A protein surface that mixes opposite charges with small hydrophobic patches poses an awkward problem. A binder has to displace water from it, give the polar groups it covers new partners, and fit the greasy spots as well. The target here, a YezG family immunity protein from Gammaproteobacteria, offered such a site, built mostly from strands and loops.

The target sequence: MNEDQVIYNEIGKALWSIMPHHASVIYCLGRVYPETHQVGPEWIDKQGKVNRFNVDEYPVDICDKISHLAISLQKLPPYKREPWTHFKFTLFPKGKFKMEFSYIPQDDSWPGVFMRRVSDLTLEEAKNYYIPENEWNKCIEKYKEK

The starting design, a three-helix minibinder of 75 residues: MDRKDKLLSHLMQWFVDKMDFALRNGDDLDPEYEEAVEQLRDKMKEEGFSPEEIEAYLDQAREIFEEFRDVQDRQ

The predicted pose of the binder on its target:
């Protein structure tokens, strides 16, 4: 089994262990930069609503495990030259999974925007994410052709 | 990093995720923040943190919340 396949399977097992009984889907969203990382699990109920874990049920050890797995994955040769910074790992009820990656420079990112660059947003989209227009303009000037 | 430091890191991550989720949904951040602070306080008490450690941590959470509130107020 390839090193990346081992890591994907381990992330899947970790998410499976915390999947709520009535969840239709569980996923984790991750941001991994050289100096900081963040991984947060969310799940979708049978009505299609996104749910978060309460503080009392927040799976601290599982989040930490997935963070270290993601860091290890990022260091493998396929990703080392142009590493992704964001991932979404989705686990479906029968054990199938989907992994998605995005590269977003830290100064082209925003807390409420996941898997997309600020510079790839229209102004209307940026307003919907509560991004100040001057911050959006900075990203446009830096990352888009003027 | 020891377990106590790991817990604090993940609790802040949970807190940021809660504020981020509220902002994405257009919710009033004030009641969400008040609820989150009480949950952090209760969780830290359960884990054996001193009152001084808890209040210092909640000061950090407040600074982060003010950044989120500034974003929402600009809208």
């Amino acid at each position: 089994m390839n090193e990346d396949q081992v890591i994907y399977n381990e992330i899947g097992k970790a998410l499976w262990s915390i999947m709520p009984h009535h969840a239709s889907v569980i996923y984790c969203l991750g941001r991994v930069y050289p100096e900081t990382h963040q991984v947060g699990p969310e799940w979708i109920d049978k009505q299609g609503k996104v749910n978060r874990f309460n503080v009392d049920e927040y799976p601290v050890d599982i989040c930490d495990k997935i963070s270290h797995l993601a860091i290890s994955l990022q260091k493998l040769p396929p990703y080392k030259r142009e590493p992704w910074t964001h991932f979404k790992f989705t686990l479906f009820p029968k054990g199938k999974f989907k992994m998605e990656f995005s590269y977003i420079p830290q100064d082209d990112s925003w807390p409420g925007v996941f898997m997309r660059r600020v510079s790839d947003l229209t102004l209307e989209e940026a307003k919907n994410y509560y991004i100040p227009e001057n911050e959006w303009n900075k990203c446009i000037e830096k990352y888009k052709e003027k | 990093m020891d377990r106590k430091d790991k817990l604090l890191s993940h609790l802040m991550q949970w807190f940021v995720d809660k504020m981020d989720f509220a902002l994405r949904n257009g919710d009033d951040l004030d009641p969400e923040y008040e609820e989150a602070v009480e949950q952090l306080r209760d969780k830290m008490k359960e884990e054996g943190f001193s009152p001084e450690e808890i209040e210092a941590y909640l000061d950090q959470a407040r600074e982060i919340f003010e950044e989120f509130r500034d974003v929402q107020d600009r809208q």

Every structure and binding outcome below came from prediction, and none was measured. Substitutions were all made in the binder, each time on the best design so far.

The first candidate changed arginine 3 to isoleucine, leucine 7 to glutamate and leucine 11 to valine. The predicted change in binding was a decrease. Of these first-helix residues, Arg3 and Leu7 had made no lasting contact, and Leu11 had only grazed the target's Val55. The variant could not be placed reliably on the target, and such sparse contacts did not explain why.

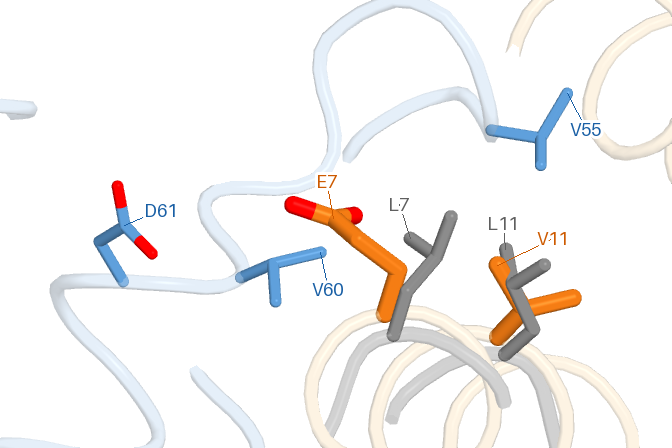
Leucine 7 to glutamate and leucine 11 to valine, overlaid on the earlier pose, with old side chains gray, new ones orange, and target Val55, Val60 and Asp61 blue. Each close-up shows one of several predicted models, with close polar atoms joined by dashes; the discussion ignores those that don't recur across predictions.

With aspartate 17 to histidine, phenylalanine 21 to methionine and glutamate 46 to aspartate, modelled engagement of the target waned. Asp17 had hydrogen-bonded to the target's Gln38, Phe21 had rested against its Val50 and Arg52, and Glu46 had sat near its like-charged Asp56. No dependable complex emerged, and no single substitution could be blamed.

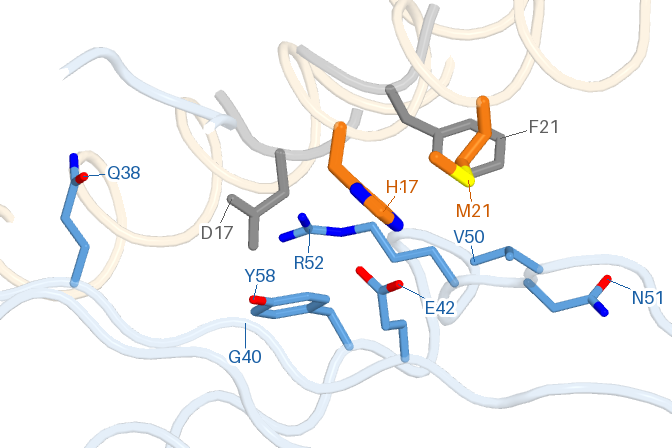
Aspartate 17 to histidine and phenylalanine 21 to methionine, with target Gln38, Val50 and Arg52.

If the binder took leucine 7 to histidine, glutamine 13 to glutamate and glutamine 39 to phenylalanine, its complex was expected to form less readily. Leu7 had lacked a steady partner, but Gln13 had lain against the target's Gln38 and hydrogen-bonded to its Val39 backbone, while Gln39, on the second helix, had met its Val55. The new arrangement was uncertain, leaving the cause open.

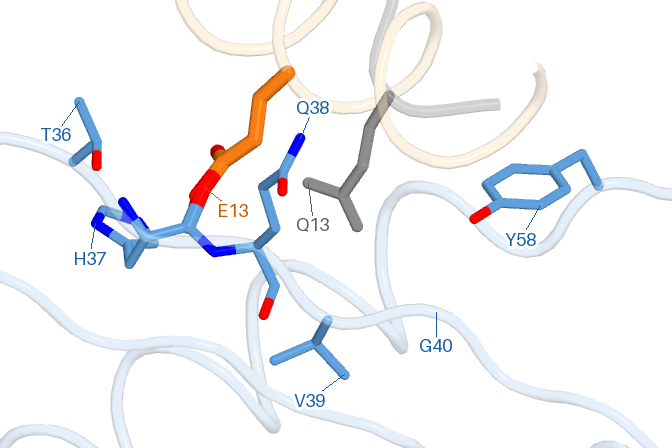
Glutamine 13 to glutamate, with target Gln38, Val39 and Tyr58.

The bottom line on glutamine 13 to aspartate, glutamate 46 to phenylalanine and phenylalanine 68 to tyrosine was predicted binding left about the same. The shorter Asp13 lost the backbone hydrogen bond, Phe46 removed a negative charge from beside the target's Asp56, and Tyr68 leaned on its Pro111 just as phenylalanine had. A loss and a gain may have cancelled. The starting design stayed.

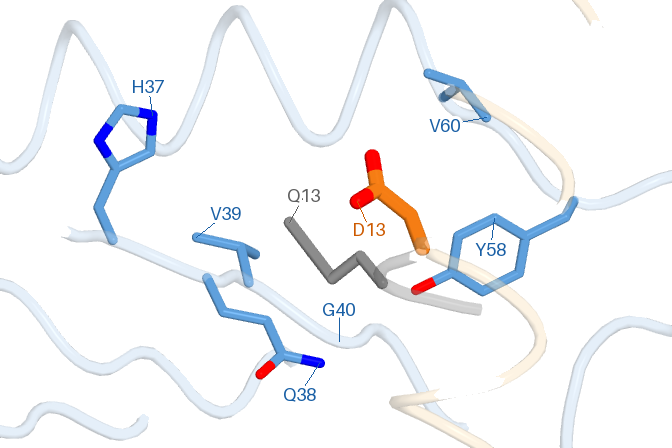
Glutamine 13 to aspartate, with target Gln38, Val39 and Tyr58.

Set against the best design so far, histidine 10 to glycine, glutamine 13 to lysine and lysine 18 to asparagine gave the variant the computed advantage. Lys13 traded the backbone hydrogen bond for a salt bridge with the target's Asp64. Lys18 had held a positive charge beside the target's Arg52, whereas neutral Asn18 hydrogen-bonded to that arginine, which also gained a salt bridge from the binder's Glu32. Trp14 of the binder picked up contact with the target's Asn54.

Gly10 gave up most of the histidine's packing against the target's Val60, Cys63 and Asp64, but better charge matching plausibly outweighed that. All three substitutions were carried forward.

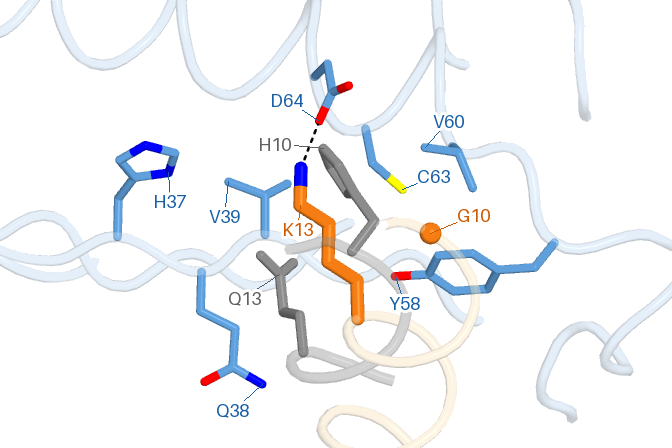
Histidine 10 to glycine and glutamine 13 to lysine, with target Tyr58, Val60 and Asp64.

When introduced into this binder, phenylalanine 21 to isoleucine, glutamate 32 to aspartate and glutamine 75 to methionine severely impaired predicted binding. Phe21 had covered the target's Glu42, Val50 and Arg52, and the terminal Gln75 had touched its Tyr130. There was no trustworthy structure to inspect, but isoleucine lacks a flat ring, and aspartate may have been too short to keep Glu32's salt bridge.

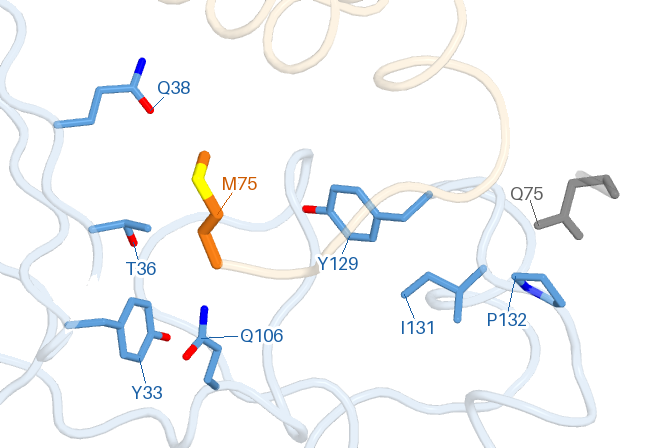
Glutamine 75 to methionine, overlaid on the earlier pose, with target Tyr129, Ile131 and Pro132.

After lysine 13 to valine, arginine 24 to asparagine and glutamate 46 to histidine, computed engagement fell sharply, and the binder's position became unclear. Lys13 had paired with the target's Asp64, while Arg24 had paired with its Glu42 and lain against its Gly112 and Phe114. Removing both positive charges probably cost more than any relief from taking Glu46 away from the target's Asp56.

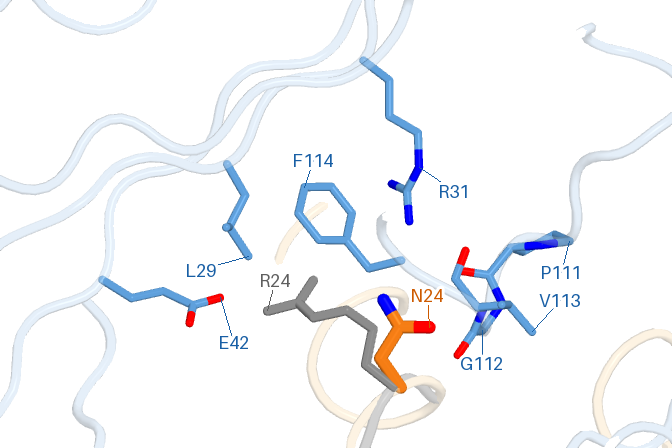
Arginine 24 to asparagine, overlaid on the earlier pose, with target Glu42, Gly112 and Phe114.

Given leucine 23 to alanine, arginine 24 to glutamine and glutamine 39 to tyrosine, the complex was predicted to form far less readily, with no settled geometry. Leu23 had covered the target's Pro111 and Gly112, and Gln39 had by now only brushed its Val55. Glutamine can donate hydrogen bonds but has no charge, so the loss of Arg24's salt bridge was again a suspect.

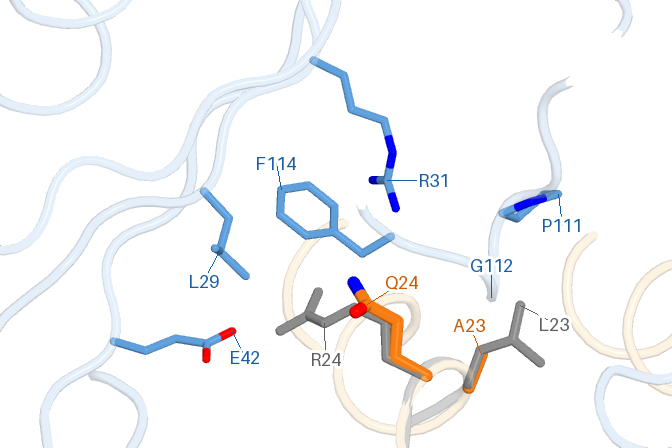
Arginine 24 to glutamine and leucine 23 to alanine, overlaid on the earlier pose, with target Glu42, Pro111 and Gly112.

For tryptophan 14 to tyrosine, asparagine 18 to glutamate and glutamine 39 to tyrosine, the verdict was much poorer modelled binding. Trp14 had hydrogen-bonded to the backbone of the target's Phe53 while nestling against its Asn54, Val55 and Tyr58. Tyrosine may not reproduce that pairing of a broad ring with a well-placed donor. However, the candidate also replaced Asn18, a partner of the target's Arg52, and yielded no reliable structure to separate the effects.

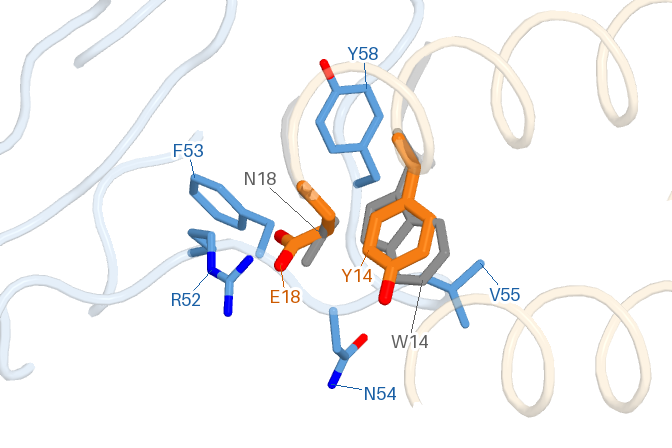
Tryptophan 14 to tyrosine and asparagine 18 to glutamate, overlaid on the earlier pose, with target Arg52, Phe53 and Tyr58.

Weighing phenylalanine 21 to leucine, arginine 24 to lysine and valine 71 to isoleucine against the best design so far left the latter with a large predicted advantage. These looked like mild swaps, yet no convincing complex formed. Val71, on the third helix, had touched the target's Trp110 and Pro111. Since charge and hydrophobic character were preserved, shape may have mattered, including the flat groups that Phe21 and Arg24 had presented to the target's Glu42.

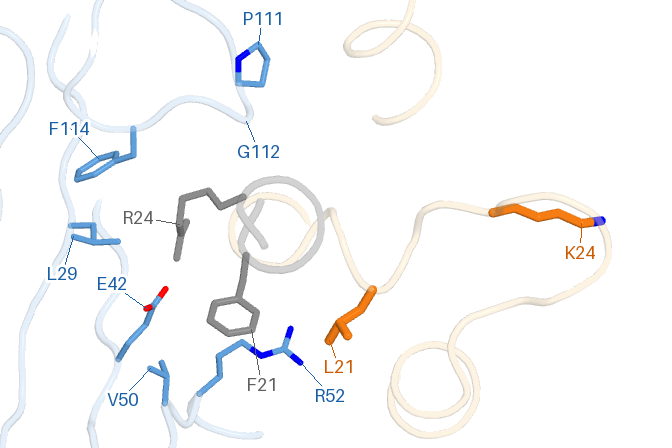
Arginine 24 to lysine and phenylalanine 21 to leucine, overlaid on the earlier pose, with target Glu42, Arg52 and Phe114.

Introducing valine 16 to glutamine, phenylalanine 21 to glutamate and valine 71 to tyrosine greatly weakened computed binding. Val16 had only skimmed the target's Gln38. The new contacts could not be established, but Glu21 would have put an acid beside the target's Glu42, and Tyr71 might have crowded its Trp110 and Pro111.

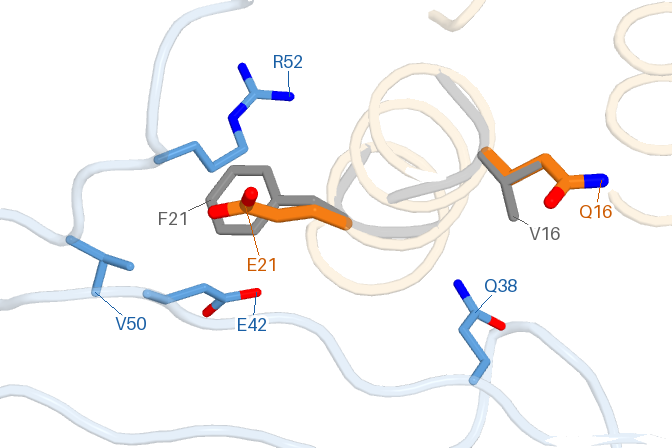
Phenylalanine 21 to glutamate and valine 16 to glutamine, overlaid on the earlier pose, with target Gln38, Glu42 and Arg52.

Another candidate combined aspartate 17 to histidine, leucine 23 to phenylalanine and valine 71 to alanine. The predicted change in binding was an increase. Asp17 had hydrogen-bonded to the target's Gln38 and Tyr58. His17 instead settled against the target's Gly40, Glu42 and Tyr58, hydrogen-bonding to that glutamate and to the backbone of its Pro41. A ring that can both pack and donate hydrogen bonds seemed well suited to this strand.

Phe23 kept leucine's contacts, Ala71 lost steady touch with the target, and Asn18 lost its backbone hydrogen bond to the target's Arg52. All three substitutions were kept. His17 had also appeared in the second candidate, so any benefit from it apparently depended on the accompanying residues.

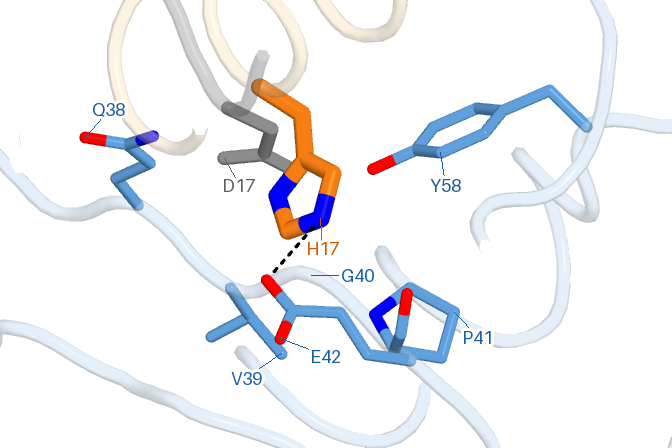
Aspartate 17 to histidine, with target Gly40, Pro41, Glu42 and Tyr58.

With serine 9 to tyrosine, phenylalanine 21 to tyrosine and glutamate 46 to arginine, modelled engagement intensified. Ser9 had had no steady partner, whereas Tyr9 reached the target's Val60 and hydrogen-bonded to its Asp64. Tyr21 kept a ring against the target's Glu42 and Arg52, though no longer its Val50. Arg46 turned the like-charge pairing with the target's Asp56 into a salt bridge.

Elsewhere, Lys13 exchanged its salt bridge for contact with the target's Val60, and Arg24 gained contact with the target's Leu29 and a backbone-to-backbone hydrogen bond with its Gly112. Tyr9 and Arg46 were plausible contributors, though neither was tested alone. This became the best design so far.

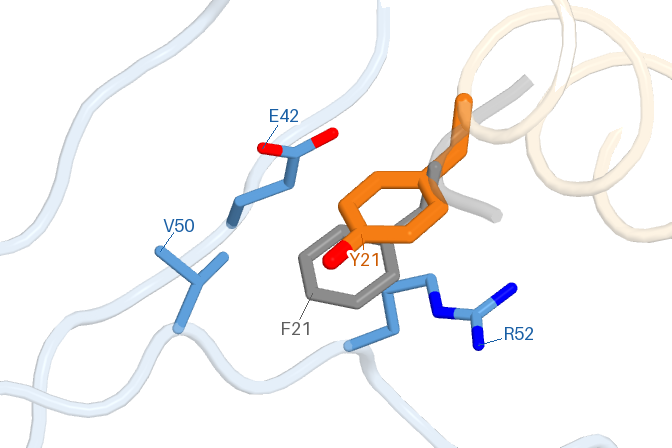
Phenylalanine 21 to tyrosine, with target Glu42, Val50 and Arg52.

If the binder then underwent tryptophan 14 to valine, phenylalanine 23 to tyrosine and arginine 24 to methionine, its complex was expected to form far less readily. No clear placement was found. Phe23 had rested on the target's Pro111, but the likelier losses lay elsewhere: valine could not supply Trp14's ring or hydrogen bond, nor methionine Arg24's salt bridge.

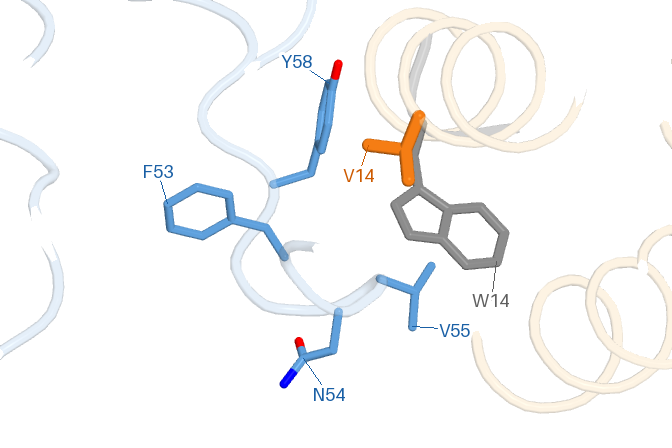
Tryptophan 14 to valine, overlaid on the earlier pose, with target Phe53, Asn54, Val55 and Tyr58.

The upshot of histidine 17 to serine, aspartate 20 to glutamate and tyrosine 21 to glutamine was poorer predicted binding. Ser17 retained only the contact with the target's Tyr58. Glu20 preserved aspartate's salt bridge to the target's Arg31, and Gln21 kept tyrosine's partners while adding a hydrogen bond to the target's Arg52. The binder shifted, with Lys13 moving to the target's His37 and Gln38 and Arg24 losing its recently gained contacts. The new bonds apparently did not make up for these losses.

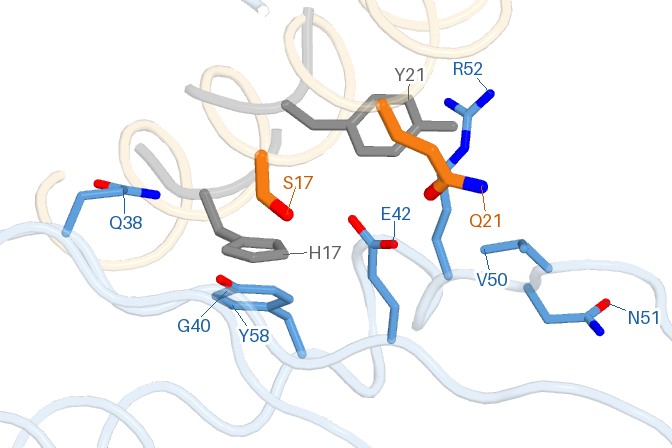
Histidine 17 to serine and tyrosine 21 to glutamine, with target Glu42, Arg52 and Tyr58.

Comparing lysine 6 to glutamate, tryptophan 14 to leucine and glutamate 32 to arginine with the best design so far put the variant at a large computed disadvantage. Lys6 had no longer held a steady contact. The variant's geometry was unresolved, but leucine could not make Trp14's hydrogen bond, and Arg32 would have faced the target's Arg52 with a like charge in place of a salt bridge.

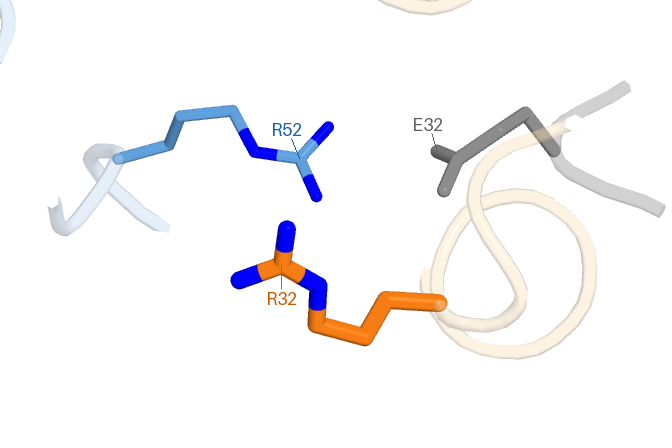
Glutamate 32 to arginine, overlaid on the earlier pose, with target Arg52.

The best design overall was the thirteenth candidate, which had a confidently modelled interface and was predicted to bind far better than the start. Its new residues were Tyr9, Gly10, Lys13, His17, Asn18, Tyr21, Phe23, Arg46 and Ala71.

Its sequence: MDRKDKLLYGLMKWFVHNMDYAFRNGDDLDPEYEEAVEQLRDKMKREGFSPEEIEAYLDQAREIFEEFRDAQDRQ

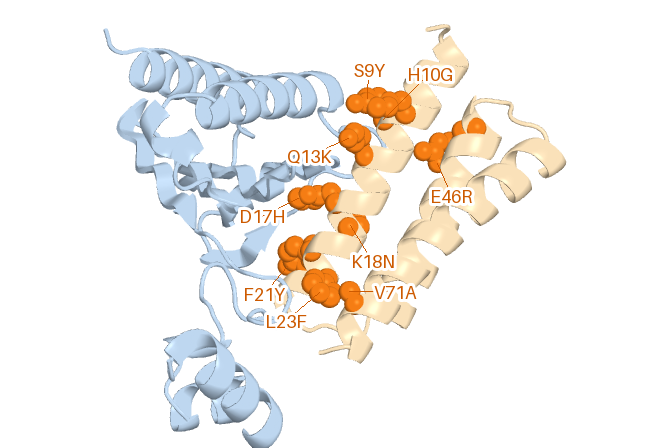
The whole final complex, with the target pale blue, the binder pale orange and the side chains that differ from the start as orange spheres.

The predictions favored a binder whose first helix carried most of the interface, although the substitutions came in groups and each preference remains an inference. On that helix they favored tryptophan at 14 against the target's loop from Phe53 to Tyr58, and histidine at 17, an aromatic ring at 21 and arginine at 24 around its Glu42. Tyrosine at 9 suited the target's Val60 and Asp64, and a hydrophobic side chain at 23 covered its Pro111.

Around that core, they favored a matching partner for each target charge: neutral asparagine at 18 and glutamate at 32 for Arg52, an acid at 20 for Arg31, and arginine at 46 for Asp56. They argued against putting like charges beside those target residues, shrinking the binder's His17 or dropping the ring at 21. Above all, they argued for keeping the binder's Trp14 and Arg24, since every candidate that replaced either was predicted to bind far worse.